Nanobody substitutions against a DUF4440 protein

The target is a DUF4440 domain-containing protein from Bacteroidota: MITKNDILTLENQLYEAMKSSNLQILDKLLHNDLLFIVPSGETITKEMDLETYRNGNLKIVELIPTVEQLNIIDDLAVITLKMKLKGNYNSQPFEAQYRYIRFWKNFSDGIKVVGGSGISI

The starting nanobody, numbered sequentially along its chain, is: QVQLVESGGGVVQPGRSLRLSCAASGFTLSDVIAGWYRQAPGKQRELVAVINPRDGSTNYADSVKGRFTISRDNSKNTMYLQMNSLKPEDTAVYYCAKLDLSATLQLYIYWGQGTQVTVSS

Computed backbone of the complex, before any changes:
């Protein structure tokens, strides 16, 4: 059914869409009912996430993911990774590291992110 | 409930100093990117300064470098902006902000109510 290579390919597609602000691809890869807990502990929705792109100030210069663990559980995949991020917002350099967990689920119309959380490290 | 409450604004003469405070509740300031934005009459909000999570490294807009200093007191969950050598161009409403990375690595920003700073002779 779904494989680890499928998920790693989708992760790379997600990173490229983030870097290029490709809302059409992001809309396809993100399930409409996803929930995400951001580093502050607040829960955000897909619509809240995509809204940031209309007024987003962060331009990603470098994004280096390091996969920690990836488990396939039937039609669900659970991945943890570290993310080294460099970018600019309002012409100011930004550099940070985060640790993420992300859940992908297989649906009849594709494999989609259904949830996750991130913390700063 | 996430709250950001600014204080310390006022009317000052050019060349003088002010110190703004931002008391945060509902989350831990050192877990997020925290910052100050300002909005002058008829202009969009612009980033002034940020302090990064954990290590506390800072970045500043070019217009305030060398004059403004952002700091964070983790024991009080409070952020400060020391504004020296104030100019009429610094006149604005100053907002403290919490900047979270969204699920798609964009900045999700929460704002306080703002505090007015007026620099006039």
């Amino acid at each position: 059914m779904i494989t680890k290579n499928d998920i790693l390919t989708l992760e790379n597609q997600l990173y490229e869409a983030m870097k290029s602000s490709n809302l059409q691809i992001l809309d396809k890869l993100l399930h409409n009912d996803l929930l995400f807990i951001v580093p502050s502990g607040e829960t955000i929705t897909k619509e809240m996430d995509l809204e940031t792109y209309r007024n987003g100030n962060l331009k990603i210069v470098e994004l280096i993911p390091t996969v920690e663990q990836l488990n396939i559980i039937d039609d669900l995949a659970v991945i943890t990774l570290k993310m080294k991020l460099k970018g600019n917002y309002n012409s100011q350099p930004f550099e940070a590291q985060y640790r993420y967990i992300r859940f992908w689920k297989n649906f009849s119309d594709g494999i989609k992110v259904v949830g996750g959380s991130g913390i700063s490290i | 409930q996430v709250q950001l409450v600014e204080s310390g604004g006022g009317v000052v003469q050019p060349g003088r100093s002010l110190r703004l405070s931002c008391a945060a509740s509902g989350f831990t300031l050192s877990d997020v990117i925290a910052g100050w934005y300002r909005q002058a009459p008829g202009k969009q909000r612009e980033l002034v300064a940020v302090i990064n999570p954990r290590d506390g490294s800072t970045n500043y807009a070019d217009s305030v470098k060398g004059r403004f200093t952002i700091s964070r007191d983790n024991s009080k969950n409070t952020m400060y902006l020391q504004m020296n050598s104030l100019k009429p161009e610094d006149t604005a409403v100053y907002y403290c902000a919490k900047l979270d990375l969204s699920a798609t690595l964009q900045l999700y920003i929460y704002w306080g109510q703002g505090t007015q700073v007026t620099v006039s002779s």

Every structure and binding effect described here is predicted by computation, not measured.

Problem 1. Binder Ile33 rests against target Phe94, and binder Leu101 against target Leu85 and Tyr98. What follows from changing isoleucine 33 to tyrosine and leucine 101 to valine?

Solution. The pair ranks better and becomes the baseline. Tyr33 touches target Ala96, Tyr98 and Ser120 and hydrogen-bonds to the backbone of Gln97 and Ile121, while Val101 meets target Pro39, Tyr98 and Tyr100. Tyrosine's reach and hydroxyl may help, but either substitution could be responsible.

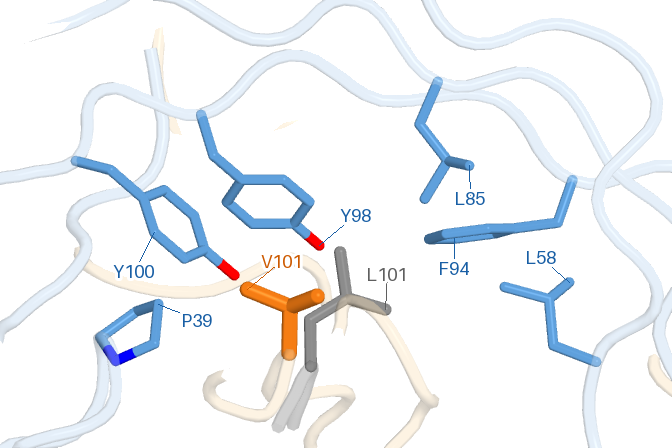
Leucine 101 (gray) to valine (orange), with target residues including Pro39, Tyr98 and Tyr100 in blue. In every panel, a dashed line is a polar contact in that particular model; only those that persist from model to model count as bonds in the text.

Problem 2. Binder Thr104 lies against target Met18, Leu30 and Tyr53 and hydrogen-bonds to Asp49; binder Gln106 also touches that tyrosine. How do threonine 104 to leucine and glutamine 106 to valine fare?

Solution. They score below the baseline. Leu104 adds target Leu26, and Val106 adds target Asp49 and Thr52, but this packing may not repay the loss of threonine's side-chain hydrogen bond.

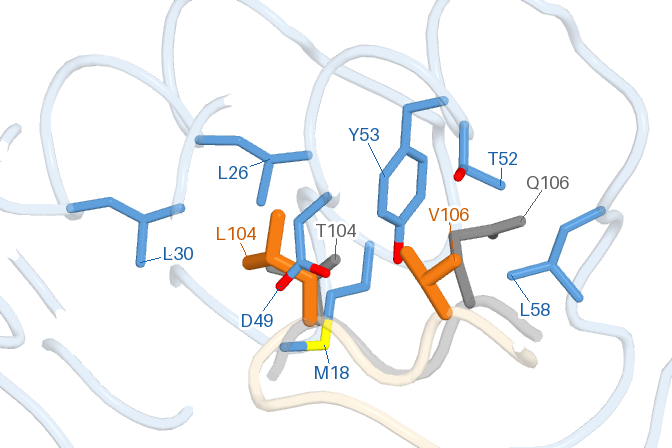
Threonine 104 to leucine and glutamine 106 to valine, near target Asp49 and Tyr53.

Problem 3. Binder Asp31 and Tyr33 contact target Ser120, binder Asn52 grazes target Ile121, and binder Tyr108 touches target Ile44 and Met48. What about aspartate 31 to glycine, tyrosine 33 to phenylalanine, asparagine 52 to leucine and tyrosine 108 to asparagine?

Solution. The variant ranks far worse. It cannot be placed reliably on the target, so contacts offer no explanation.

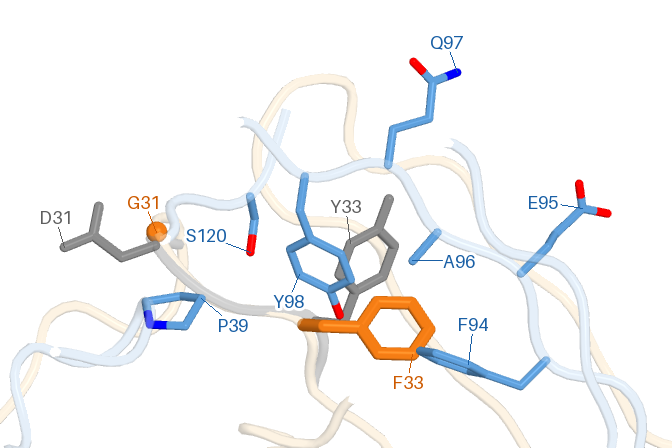
Tyrosine 33 to phenylalanine and aspartate 31 to glycine, overlaid on the earlier pose near target Gln97 and Ser120.

Problem 4. Binder Gln106 leans on target Tyr53. What does glutamine 106 to tryptophan do?

Solution. It is predicted to diminish binding. Trp106 touches target Thr52, Tyr53 and Leu58, but binder Val101 leaves target Pro39, and binder Ser102 loses its backbone hydrogen bond to target Tyr100. The bulky ring may shift the binder's CDR3 loop.

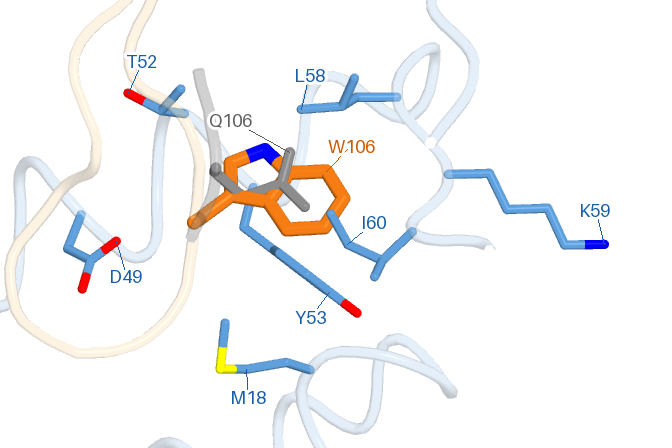
Glutamine 106 to tryptophan, beside target Thr52, Tyr53 and Leu58.

Problem 5. Binder Val32 sits on target Pro39 and Ser40, while binder Tyr33 hydrogen-bonds to the target's backbone. Where do valine 32 to isoleucine and tyrosine 33 to phenylalanine rank?

Solution. They fall far below the baseline, with no dependable model of the complex. Removing the hydroxyl is a plausible cause, though crowding at position 32 is also possible.

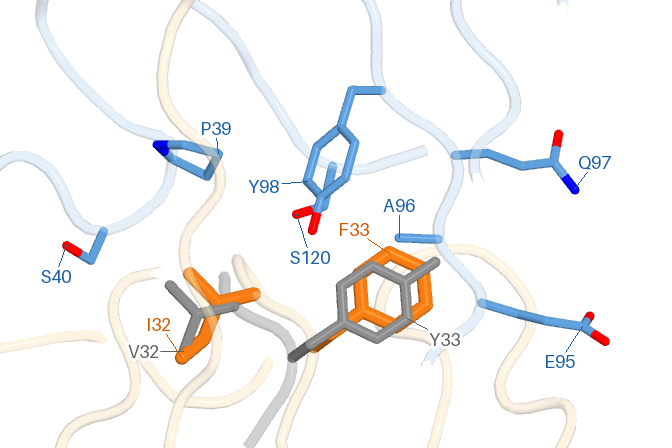
Valine 32 to isoleucine and tyrosine 33 to phenylalanine, near target Pro39 and Gln97.

Problem 6. Binder Ser102 hydrogen-bonds to target Asp49 and, through its own backbone, target Tyr100. How does serine 102 to threonine compare?

Solution. It ranks far better and is carried forward. Thr102 keeps both bonds and reaches target Ile44, while binder Tyr108 gains a hydrogen bond to target Glu42. The added methyl probably fills a small hydrophobic space without disturbing the hydroxyl.

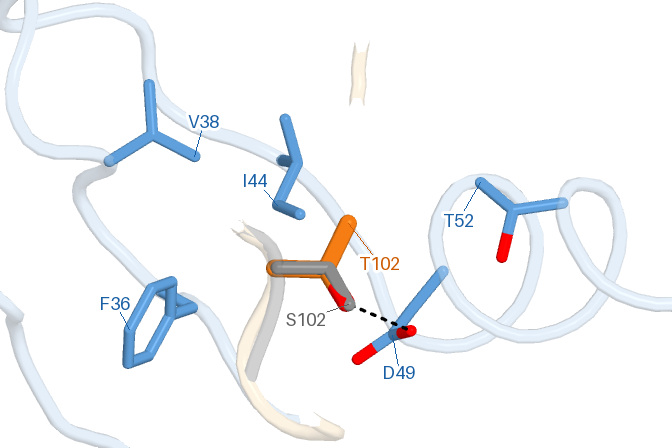
Serine 102 to threonine, beside target Ile44 and Asp49.

Problem 7. Binder Gln106 now touches target Thr52, Tyr53 and Leu58, hydrogen-bonding to that leucine's backbone. What is expected of glutamine 106 to arginine?

Solution. Predicted binding diminishes sharply. Arg106 retains the hydrogen bond but loses packing against target Leu58, and binder Leu105 leaves target Met18. A longer, charged side chain may fit this partly hydrophobic spot poorly.

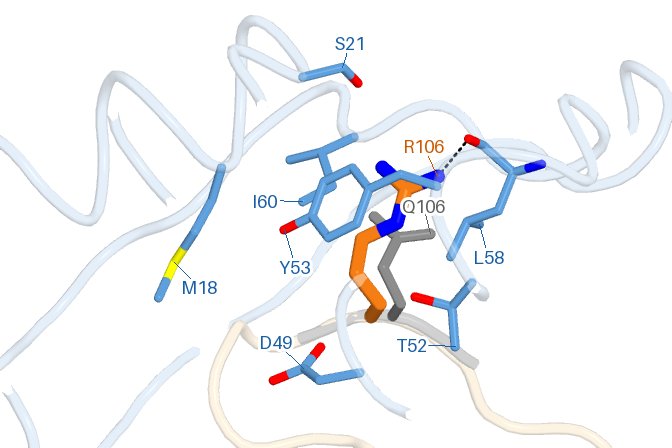
Glutamine 106 to arginine, near target Tyr53 and Leu58.

Problem 8. Binder Leu105 nestles among target Met18, Leu63, Met83 and Tyr100; binder Val32, Tyr33 and Arg54 touch target Ser40, Tyr98 and Ile121, respectively. What comes of valine 32 to isoleucine, tyrosine 33 to leucine, arginine 54 to threonine and leucine 105 to glycine?

Solution. The set scores far lower. Ile32 and Thr54 preserve their contacts, but Leu33 keeps only target Phe94, and Gly105 leaves its hydrophobic pocket nearly empty. Both losses probably contribute.

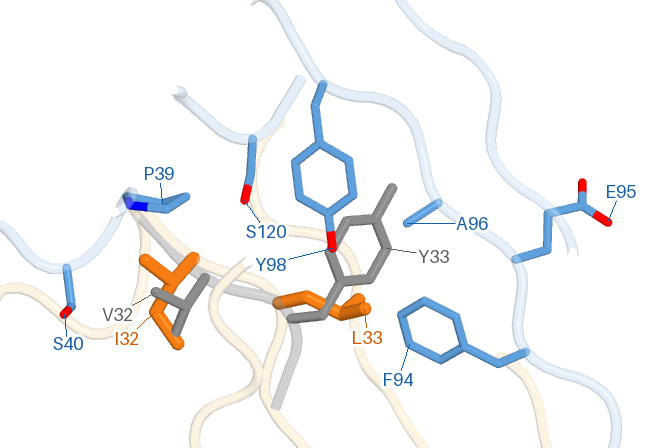
Tyrosine 33 to leucine and valine 32 to isoleucine, near target Ser40 and Phe94.

Problem 9. Binder Tyr33 spans target Phe94, Ala96, Tyr98 and Ser120, and binder Val101 meets target Pro39, Tyr98 and Tyr100. How do tyrosine 33 to isoleucine and valine 101 to methionine perform?

Solution. Together they rank worse. Ile33 touches only target Phe94, and Met101 turns to target Leu85, Phe94 and Tyr98. This resembles the starting arrangement and may undo the first trial's gain.

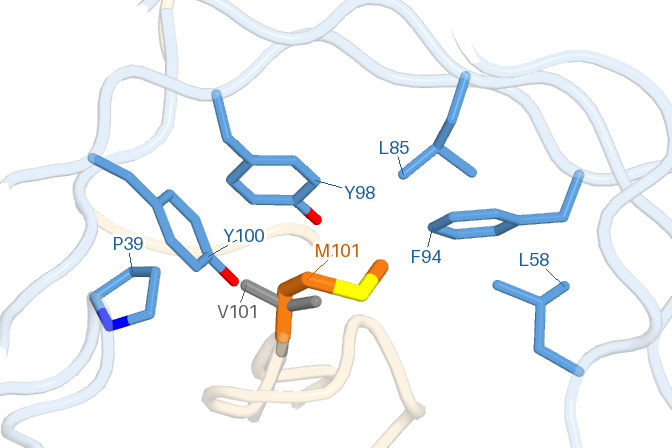
Valine 101 to methionine, among target Leu85, Phe94 and Tyr98.

Problem 10. Binder Asp100 hydrogen-bonds to target Ser40; binder Tyr33, Arg54 and Leu105 touch target Phe94, Ile121 and Met18, respectively. What happens with tyrosine 33 to asparagine, arginine 54 to leucine, aspartate 100 to leucine and leucine 105 to phenylalanine?

Solution. The ranking drops steeply, and the binder's placement is uncertain. Leucine cannot reproduce aspartate's side-chain hydrogen bonds, one of several possible causes.

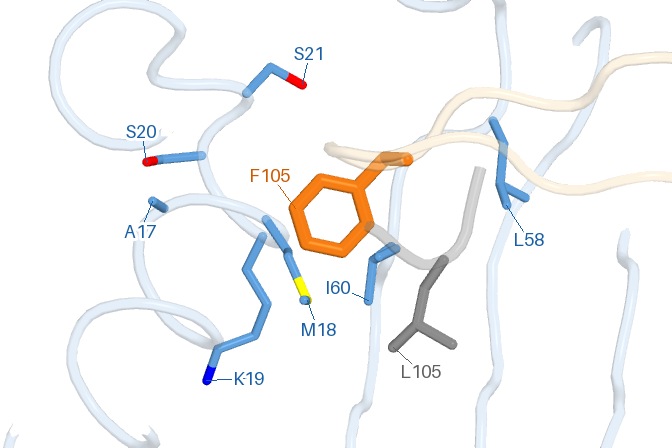
Leucine 105 to phenylalanine, overlaid on the earlier pose near target Met18 and Ile60.

Problem 11. Binder Tyr108 hydrogen-bonds to target Glu42 and touches Ile44 and Met48. Does tyrosine 108 to arginine change the ranking?

Solution. It scores about level, so the baseline stays. Arg108 forms a salt bridge with target Glu42 and keeps Ile44 but loses Met48, apparently an even trade.

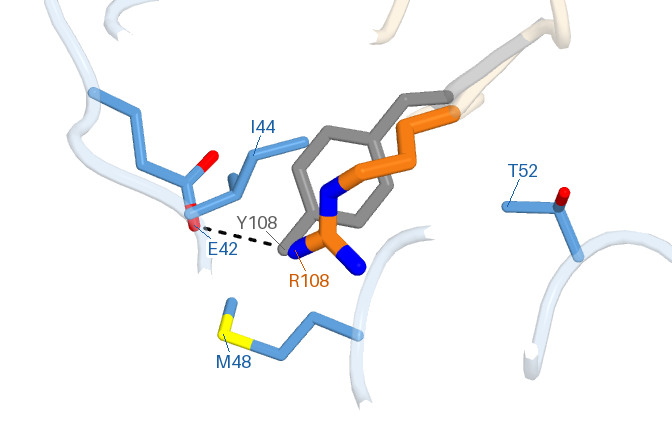
Tyrosine 108 to arginine, beside target Glu42, Ile44 and Met48.

Problem 12. Binder Arg54, in CDR2, rests on target Ile121. What does arginine 54 to tryptophan bring?

Solution. It is predicted to diminish binding greatly. Trp54 touches the same residue, while binder Leu47 loses a backbone hydrogen bond to target Gln92. These contacts hardly explain so large a drop.

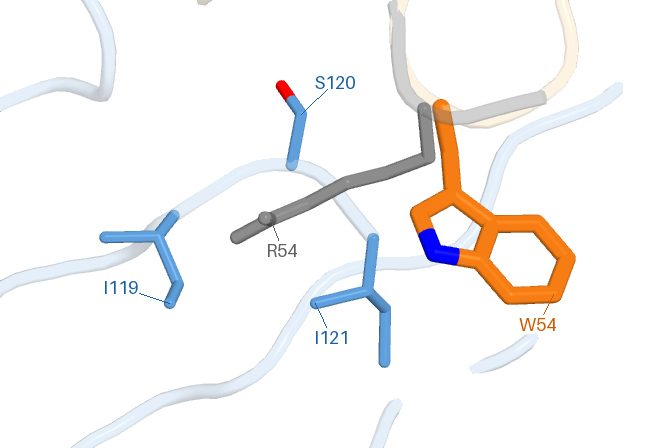
Arginine 54 to tryptophan, beside target Ser120 and Ile121.

Problem 13. Binder Leu107 lies against target Leu58, Tyr89 and Phe94; binder Phe27, Arg54 and Leu105 touch target Ser40, Ile121 and Met83, respectively. How do phenylalanine 27 to leucine, arginine 54 to proline, leucine 105 to phenylalanine and leucine 107 to lysine fare?

Solution. They rank far worse and yield no trustworthy complex. Placing lysine's charge among hydrophobic residues could be costly, but its effect is not isolated.

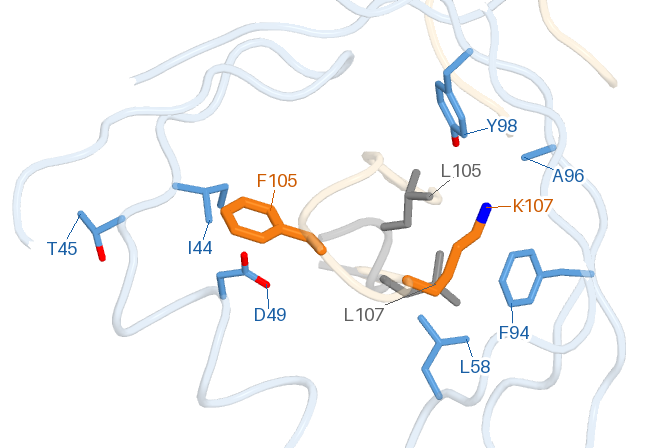
Leucine 105 to phenylalanine and leucine 107 to lysine, with target Leu58 and Phe94.

Problem 14. Binder Thr102 hydrogen-bonds to target Asp49 and Tyr100, and binder Leu107 touches target Leu58, Tyr89 and Phe94. What results from threonine 102 to histidine and leucine 107 to methionine?

Solution. The pair scores far below the baseline. His102 loses both hydrogen bonds, and Met107 exchanges target Tyr89 for Leu85. Histidine may be too large for a site that accepts serine and threonine, though methionine could share the blame.

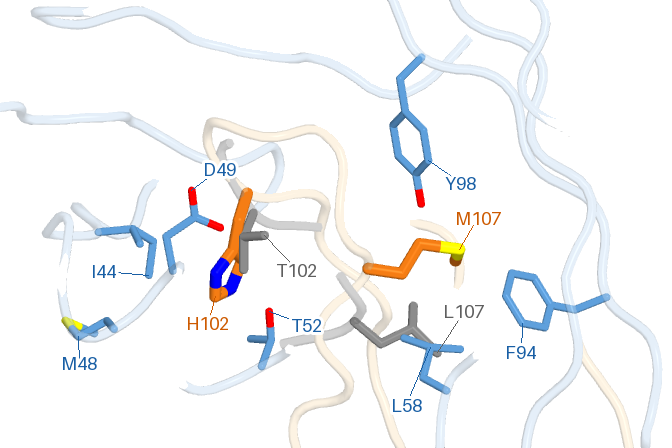
Threonine 102 to histidine and leucine 107 to methionine, near target Asp49 and Phe94.

Problem 15. Binder Phe27, Val101 and Leu107 contact target Ser40, Pro39 and Leu58, respectively, while binder Leu99 grazes target Phe94. What about phenylalanine 27 to tyrosine, leucine 99 to tyrosine, valine 101 to leucine and leucine 107 to aspartate?

Solution. Predicted binding is much weaker. Tyr27 keeps its contact and Tyr99 and Leu101 add packing, but Asp107 abandons target Leu58 and Tyr89. Its new hydrogen bond to target Tyr98 may not compensate for burying a charge.

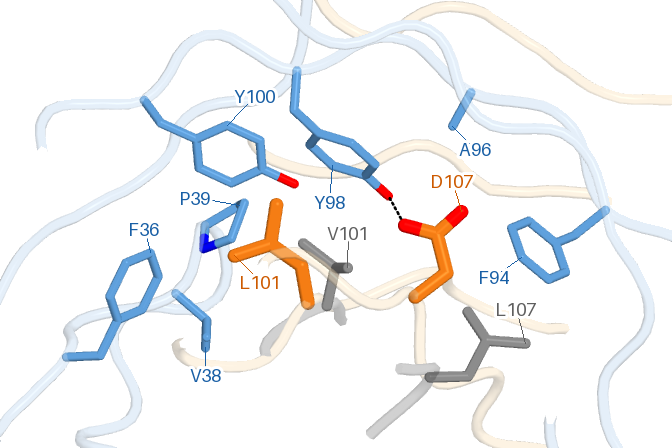
Valine 101 to leucine and leucine 107 to aspartate, near target Phe36 and Tyr98.

Problem 16. Binder Tyr33, Asp100, Ala103 and Leu105 touch target Phe94, Ser40, Phe36 and Met18, respectively. Where do tyrosine 33 to threonine, aspartate 100 to tryptophan, alanine 103 to isoleucine and leucine 105 to valine rank?

Solution. They land far below the baseline, without a reliable bound arrangement. Lost hydrogen bonds and crowding in CDR3 are both plausible causes.

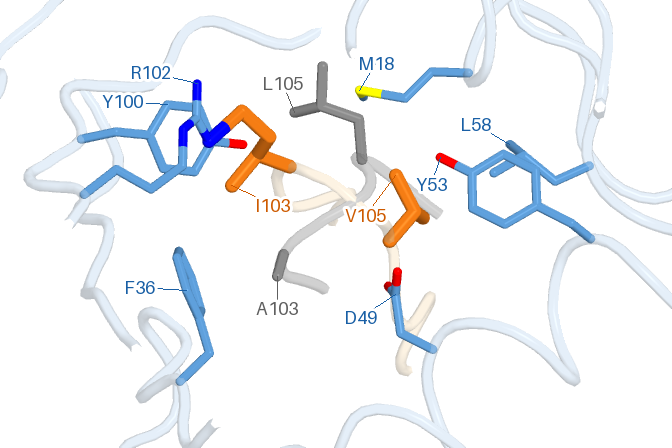
Leucine 105 to valine and alanine 103 to isoleucine, near target Met18 and Phe36.

Problem 17. Binder Leu99 skims target Phe94 and Tyr98; binder Val101, Tyr108 and Ile109 touch target Pro39, Glu42 and Tyr89, respectively. What follows from leucine 99 to methionine, valine 101 to isoleucine, tyrosine 108 to arginine and isoleucine 109 to proline?

Solution. The combination is predicted to boost binding and becomes the baseline. Met99 and binder Tyr33 now reach target Tyr89, which Pro109 only brushes. Ile101 keeps valine's partners, Arg108 moves to target Thr52, and binder Tyr37 hydrogen-bonds to target Asn90. Arg108 alone was about neutral, so the gain may reflect collective repacking.

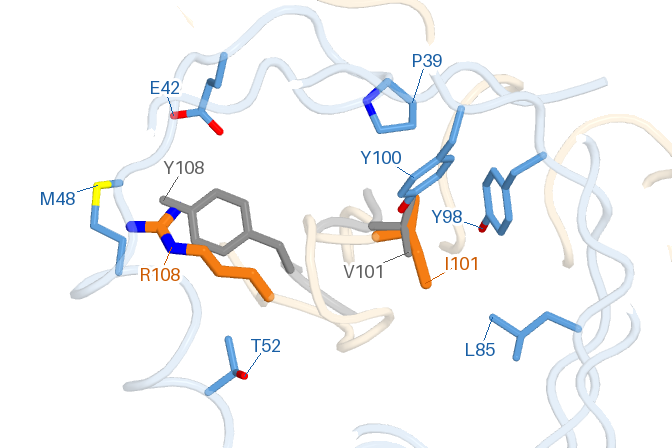
Valine 101 to isoleucine and tyrosine 108 to arginine, near target Pro39 and Thr52.

The best design combines trials 1, 6 and 17 and ranks far above the start: QVQLVESGGGVVQPGRSLRLSCAASGFTLSDVYAGWYRQAPGKQRELVAVINPRDGSTNYADSVKGRFTISRDNSKNTMYLQMNSLKPEDTAVYYCAKMDITATLQLRPYWGQGTQVTVSS

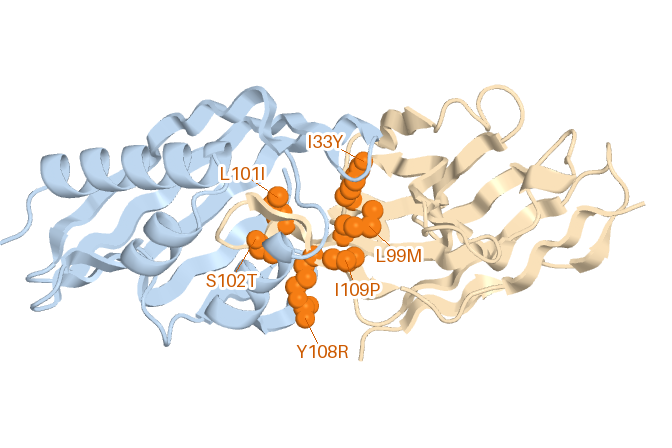
The final complex, target pale blue and binder pale orange, with side chains that differ from the start as orange spheres.

The predictions favor an interface carried mainly by binder CDR3. The clearest preference is Thr102, offering a hydroxyl to target Asp49 and a methyl to target Ile44. Binder Asp100, Thr104 and Gln106 supply further hydrogen bonds, and little Ala103 fits against target Phe36. Combined substitutions suggest valine or isoleucine at binder position 101, leucines at 105 and 107 for the hydrophobic patches, and tyrosine at 33 for both packing and bonding to the target's backbone. Position 108 accepts tyrosine or arginine.

In the binder, the predictions disfavor tryptophan or arginine at 106 and tryptophan in place of Arg54. Less directly, they argue against removing the hydroxyls at 33, 102 and 104, resizing Leu105, or putting a charge at 107.